# Mutating a nanobody against a Campylobacter metallophosphoesterase

The target is a metallophosphoesterase from Campylobacter: MSVYLCSDLHGDFKGFKRLLDKVAFKPNSNKIYILGDIIDRGKENIALLEYIMSLYESGCASVIKGNHELFLERYLRGELSSKQWSAWGGFGTFNELCKLSSHQKARIFDFVSTLPHFIELEAASKPCVLTHAGLMADFLVENNGKISVLKSLQKALNFDEFEFLISPDIHYMSHAELARLDKYLFVGHVPTFQLDINGQNYIIKNEFYTDLDSGSGYSGGRVCALRLDDMKEFYA

The starting nanobody, numbered sequentially rather than by an antibody scheme: EVQLVESGGGLVQTGDSLRLSCAASGSNLEFVTSAWFRQAPGKQRELVARVTFDDDTKYADFAKVRFTISRDTAKQTVYLQMSSLRPEDTAVYYCAVLRDHRRYWGQGTQVTVSS

The predicted pose of the binder on its target:
Amino acid sequence: MSVYLCSDLHGDFKGFKRLLDKVAFKPNSNKIYILGDIIDRGKENIALLEYIMSLYESGCASVIKGNHELFLERYLRGELSSKQWSAWGGFGTFNELCKLSSHQKARIFDFVSTLPHFIELEAASKPCVLTHAGLMADFLVENNGKISVLKSLQKALNFDEFEFLISPDIHYMSHAELARLDKYLFVGHVPTFQLDINGQNYIIKNEFYTDLDSGSGYSGGRVCALRLDDMKEFYA
Amino acid sequence: EVQLVESGGGLVQTGDSLRLSCAASGSNLEFVTSAWFRQAPGKQRELVARVTFDDDTKYADFAKVRFTISRDTAKQTVYLQMSSLRPEDTAVYYCAVLRDHRRYWGQGTQVTVSS
Repeated sequence: MSVYLCSDLHGDFKGFKRLLDKVAFKPNSNKIYILGDIIDRGKENIALLEYIMSLYESGCASVIKGNHELFLERYLRGELSSKQWSAWGGFGTFNELCKLSSHQKARIFDFVSTLPHFIELEAASKPCVLTHAGLMADFLVENNGKISVLKSLQKALNFDEFEFLISPDIHYMSHAELARLDKYLFVGHVPTFQLDINGQNYIIKNEFYTDLDSGSGYSGGRVCALRLDDMKEFYA
Repeated sequence: EVQLVESGGGLVQTGDSLRLSCAASGSNLEFVTSAWFRQAPGKQRELVARVTFDDDTKYADFAKVRFTISRDTAKQTVYLQMSSLRPEDTAVYYCAVLRDHRRYWGQGTQVTVSS
């Protein structure tokens, strides 16, 4: 019945469990969407990922691919070294992953390599789009003076998966451009303390999009959830 | 402070080659994504090519055959080698880097390709 959004958990498994307790999450009647970046920087990266995989298999969670899931995928394909991954905060995840069997690694690979990059939902009878990072400003698709969010995301993804997953552009688009978007967005990826004038780690909502990355994985950060039913914020 | 200075633009003829350079300071290119963008008069700015911190390259469709992005991290310089230039390649070319969830831009260098 209730639908929750969260993002950028970055291995904070204890924080995620506290968050579920705070919202009194009911696996049989609630749904949670995780907008990527489950792993890296934190202390319990693989354990959290496997827990979320079990929620997904139970049908109460959906997961959108983040750039850190792409790094794990590329590492397992031999396309990214552990040194390169560590430059993006993957040292802990790499060490945890090395302790797993080939079968466990294969299950993880199949999961992260097949994650969707965006999902369309309705919130309060209005269409919205969930994605990890947001739009790429140089890949906008216009139709009759409006910007098609879905087509713009697909165009950017078709160009380059990595650039798509790391783009900060939505946070620097002009008000005039944002006013032309045909759908509201929910994103993560850029921690809100980097955007907030006072450096605080709260969900940032504006007229055109919401950023759900409350800085988990960074010093002083935390995990959060947003209940879509009433836009209520929860922090752990 | 991140600063990017493009050079190597100019007036050339159809079929010519040109090498653009972008000198970077205030950021280490080994740890960032570097890119070239272009903007023709009256058009939206568009990505030309990018190279990631791990040397993965990607090109826009119009650039795949004719342009090559590269970098020299020892010199902290990003390059765009352009060949078989055409009048539709006429644009201001911008160097960009992505660092700490923000894009930084150079001031641009004009490339003009005459018929």

All structures and changes in binding described here come from computation, and none has been measured.

## CDR3 and the target surface around P168

The first step is R102->G/R103->Q, in the binder's CDR3. Following these mutations, the binder is predicted to hold the target far less tightly than the starting design, which remains the reference (the best design so far). R102 only grazes the target's P168 and Y172, but R103 forms salt bridges with its E163 and D169. Glutamine cannot supply that positive charge, and glycine makes a loop more flexible. The variant has no reliable bound pose, so the lost salt bridges are only a likely cause, and the two mutations cannot be judged separately.

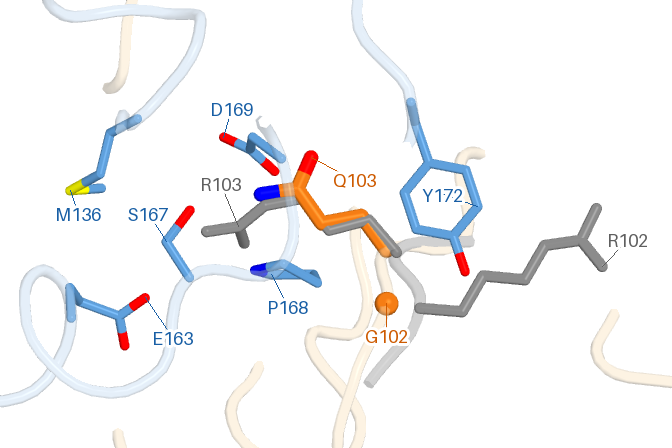
R102->G/R103->Q laid onto the earlier design's pose, with old side chains in gray, new ones in orange and target residues, including E163, P168, D169 and Y172, in blue. In every panel, a dashed line is a polar contact in that particular model; some don't hold up in repeat predictions, and the text doesn't count them.

Looking at R102->F/R103->F, the predicted verdict on binding is strongly unfavorable. Again the binder cannot be placed on the target with confidence. Phenylalanine offers plenty of surface but nothing to pair with a carboxylate, which suggests that bulk is no substitute for the arginines beside this acidic patch. Both mutations are dropped.

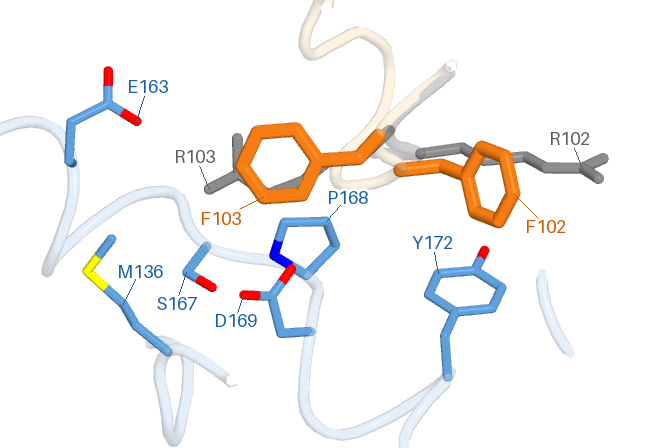
R102->F/R103->F laid onto the earlier design's pose, near the target's E163, P168, D169 and Y172.

The L98->I variant's computed affinity for the target increases. In CDR3, L98 rests against the target's I166 and P168, while I98 in this model rests against I166 alone. The contacts therefore don't explain the gain. Isoleucine is similarly hydrophobic but branches closer to the backbone, so it may fit the space better or steady the loop. This variant becomes the reference.

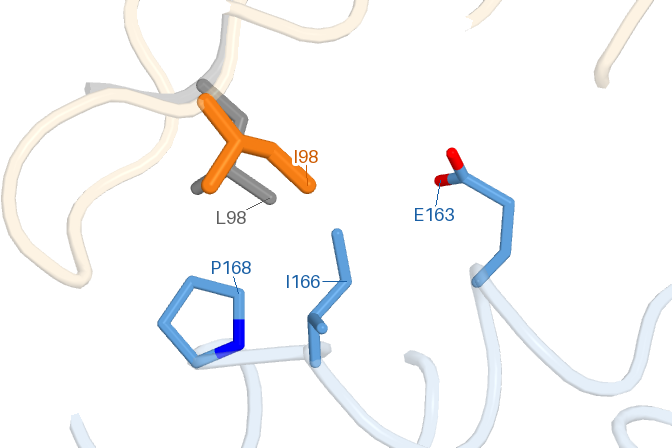
L98->I beside the target's E163, I166 and P168.

Following I98->Y, the binder is expected to bind much less tightly. Where isoleucine sits against the target's I166, tyrosine leaves the complex without a dependable pose. Since both leucine and isoleucine are accommodated, a reasonable inference is that this spot suits a compact aliphatic group better than a long ring with a polar tip. I98 stays.

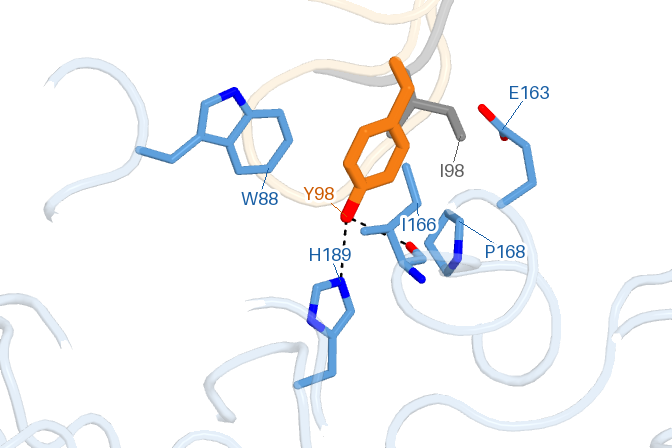
I98->Y among the target's W88, E163, I166, P168 and H189.

For R103->G, the modelled verdict is strongly unfavorable. In the reference, R103 makes a salt bridge with the target's D169, and with glycine there no convincing pose emerges. R102 is untouched this time, so replacing R103 alone is enough to do the damage. Every variant that removes it has fared badly, which points to its charge, although glycine could also loosen the loop. The reference keeps R103.

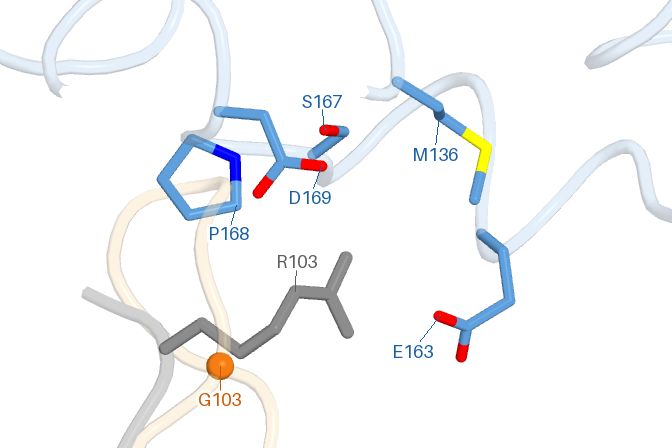
R103->G laid onto the earlier design's pose, near the target's E163, S167, P168 and D169.

## CDR1 against the target's A87

The F31->Y variant's predicted affinity is roughly maintained. Both rings lean on A87, in a target helix, and the added hydroxyl finds no new partner. This CDR1 position seems to accept either aromatic residue, presumably because the ring provides the contact. With no clear gain, F31 is retained.

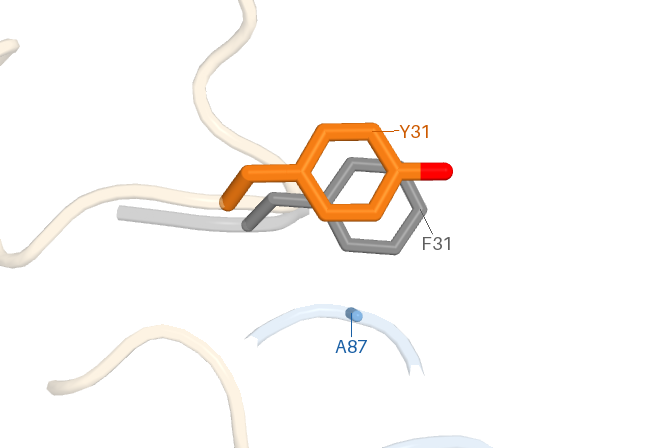
F31->Y next to the target's A87.

## CDR2 and the target stretch from F159 to E163

Following R50->Y, the binder is predicted to bind less tightly. R50, in CDR2, forms salt bridges with the target's D160 and E163 and also lies against E163. Tyrosine touches the target's F159 and E163 but makes neither bridge. Elsewhere, the backbone of binder F31 gains a hydrogen bond to target W88, while binder T52 and R102 lose touch with target F162 and Y172, respectively. The new contacts apparently fail to repay what is lost, and the mutation is discarded.

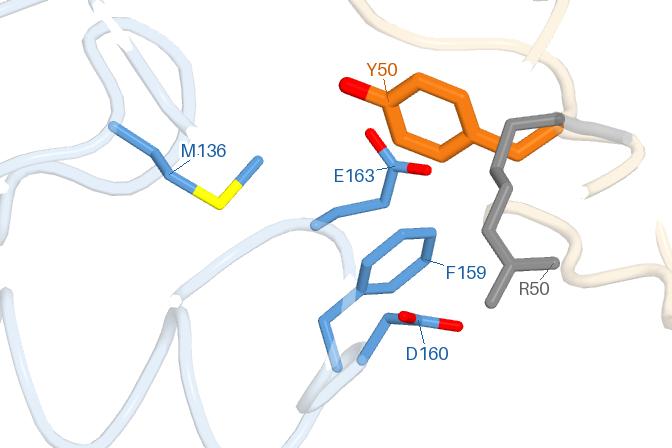
R50->Y facing the target's M136, F159, D160 and E163.

With K58->T, the computed verdict is strongly unfavorable. K58, also in CDR2, lies against the target's D160, and the threonine variant cannot be positioned reliably. Lysine makes no salt bridge in the current reference, but its reach and positive charge plausibly suit an acidic neighbor in a way that a short, neutral side chain does not. K58 stays.

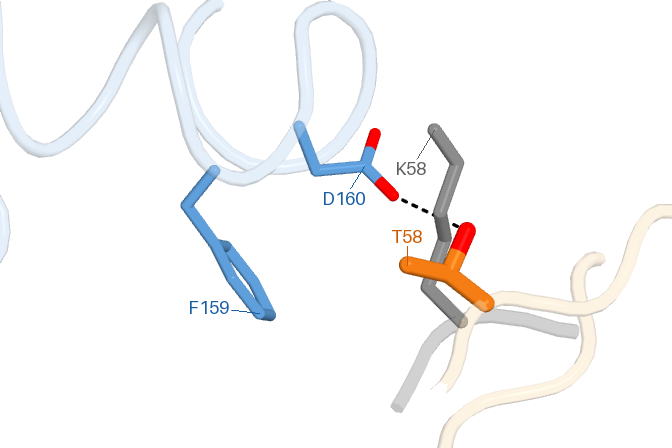
K58->T beside the target's F159 and D160.

The T52->G variant's modelled affinity increases. T52 touches the target's F162, whereas glycine has no lasting contact of its own. However, binder T33 now meets F162, and binder F53 reaches the target's F71. Removing the side chain may let CDR2 and its neighbors settle more comfortably, a reminder that a residue can touch the target without being the best choice there. G52 joins I98 in the reference.

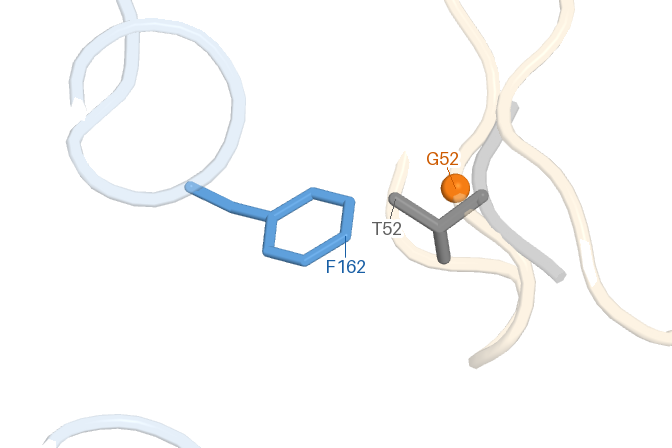
T52->G next to the target's F162.

Following T33->S/R50->W, which changes CDR1 and CDR2 together, the binder is expected to bind far more tightly. Position 33 exchanges its contact with the target's F162 for a hydrogen bond to E163. In the reference, R50 lies against the target's F159 and E163 and forms a salt bridge with D160. W50 gives up that bridge but spreads across F159, D160 and E163, and hydrogen bonds to E163. An indole combines a broad face with an NH donor, a plausible match for a patch that is both aromatic and acidic.

The surroundings shift too. Binder K58 gains a salt bridge with target D160 and a hydrogen bond to the backbone of target F159, and binder F31 picks up target Q84. Meanwhile, the binder's L47 and F53 part from the target's F139 and F71, respectively, and binder D54 loses a salt bridge with target R74. Neither mutation can be credited alone, and both enter the reference.

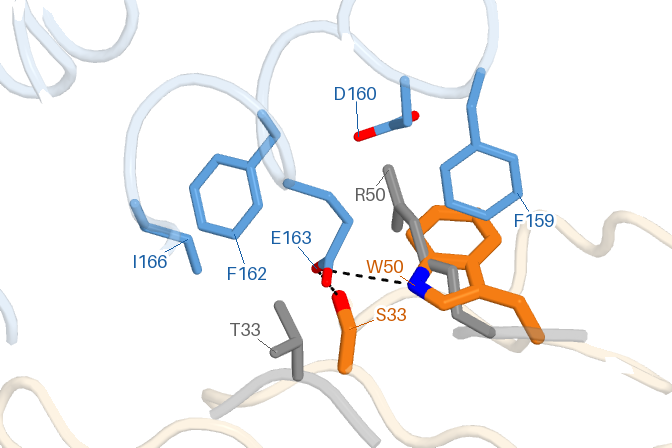
T33->S/R50->W against the target's F159, D160, F162, E163 and I166.

## CDR2 and the target patch around W88

Looking at F53->Q, the predicted verdict is unfavorable. The binder's F53 nestles among the target's L80, Q84, W88 and F162. Glutamine still reaches W88 and F162 but loses L80 and Q84. A flexible amide is probably a poorer partner than a phenyl ring for this largely hydrophobic patch, and the reference is unchanged.

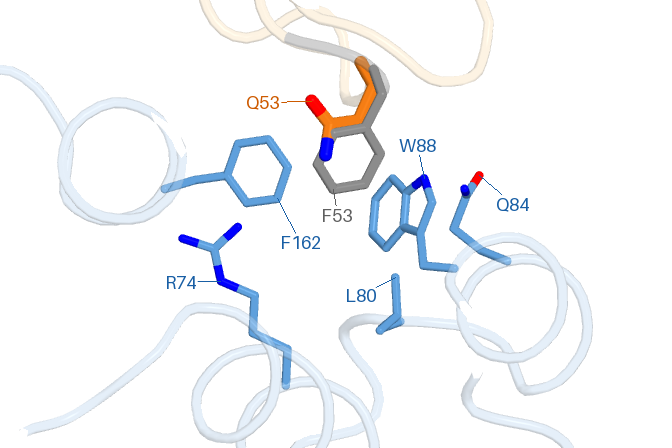
F53->Q among the target's L80, Q84, W88 and F162.

The F53->S variant's computed affinity decreases. Serine makes a hydrogen bond to the target's Q84, but the ring's packing against L80, Q84, W88 and F162 is gone. Taken with the glutamine result, this suggests that covering the nonpolar surface is worth more here than adding a polar interaction. F53 stays.

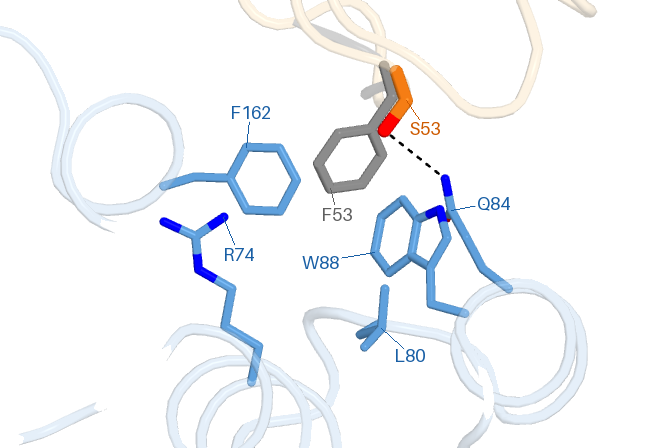
F53->S with the target's R74, L80, Q84, W88 and F162.

## Binder position 50 and the target's acidic residues

Following W50->Y, the binder is predicted to hold the target less tightly. Tyrosine keeps the packing against the target's F159 and E163 but loses the D160 contact and the hydrogen bond to E163. Binder F31 gains a contact with target K83, while binder F53 slips off target W88. Tyrosine has now trailed both arginine and tryptophan here, so an aromatic ring alone seems insufficient. W50 is kept.

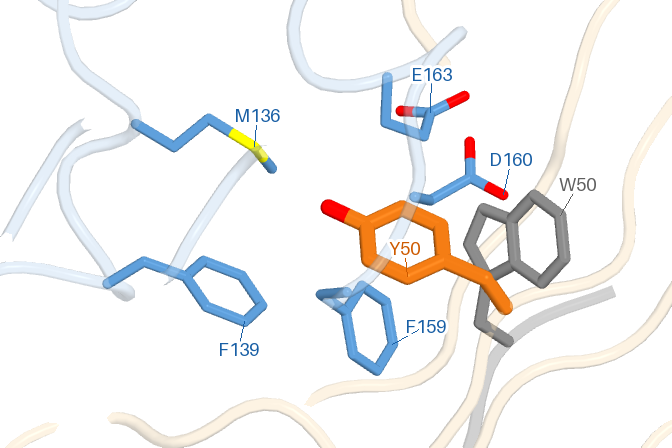
W50->Y near the target's F139, F159, D160 and E163.

For W50->N, the modelled verdict is unfavorable. Asparagine likewise touches the target's F159 and E163, without the D160 contact or the hydrogen bond. New contacts from binder F31, S33 and F53 to target K83, F162 and F71, respectively, do not appear to compensate. Arginine and tryptophan both reach D160 and make a polar interaction with this acidic stretch, which may be what sets them apart from tyrosine and asparagine. The reference retains W50.

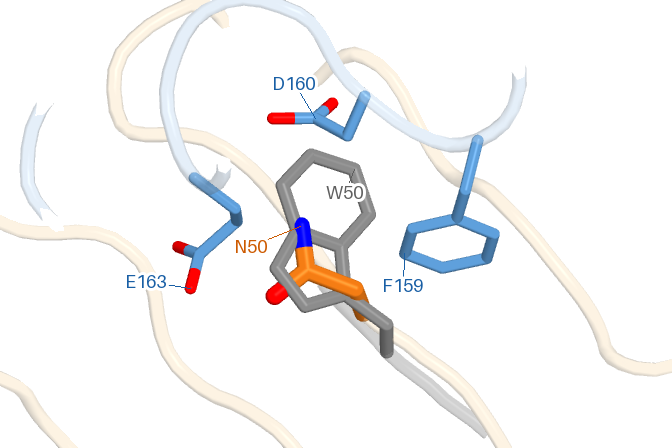
W50->N beside the target's F159, D160 and E163.

## The interface as a whole

The best design overall carries T33->S/R50->W/T52->G/L98->I: EVQLVESGGGLVQTGDSLRLSCAASGSNLEFVSSAWFRQAPGKQRELVAWVGFDDDTKYADFAKVRFTISRDTAKQTVYLQMSSLRPEDTAVYYCAVIRDHRRYWGQGTQVTVSS

Its predicted binding is far better than that of the starting nanobody, and its interface is modelled with confidence.

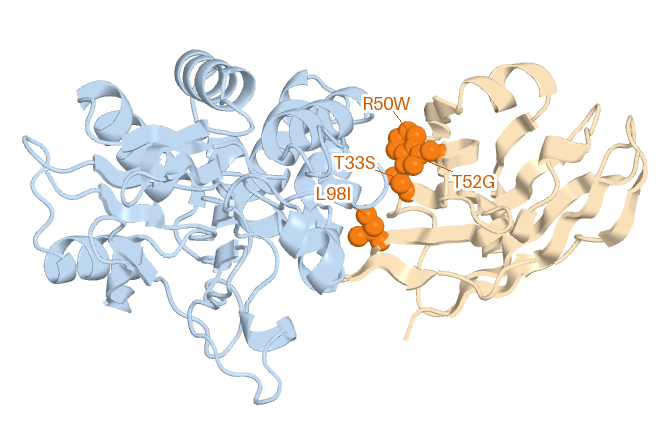
The whole final complex, with the target in pale blue, the binder in pale orange and the side chains that differ from the start as orange spheres.

The predictions favor a binder that meets the target's acidic residues with long, positive side chains: R103 at target D169, and K58 at target D160. They also favor the binder's W50 and S33 as a pair, with both hydrogen bonding to target E163 and the indole covering target F159 and D160. The hydrophobic patches are best served by a phenyl ring at binder position 53, against target L80, W88 and F162, and a compact isoleucine at 98, against target I166 and P168. Glycine is preferred to threonine at binder position 52, while either phenylalanine or tyrosine serves at 31.

The final model also places binder H101 along the target's H189, V190, P191 and Q194. In the binder's framework, F37 and R45 meet target D138, and L47 meets target F159. These positions were never varied, so their preferences are unknown.

The changes that the predictions argue against are removing the positive side chain at binder position 58 or 103, putting tyrosine at 98, making 53 polar, and using tyrosine or asparagine at 50.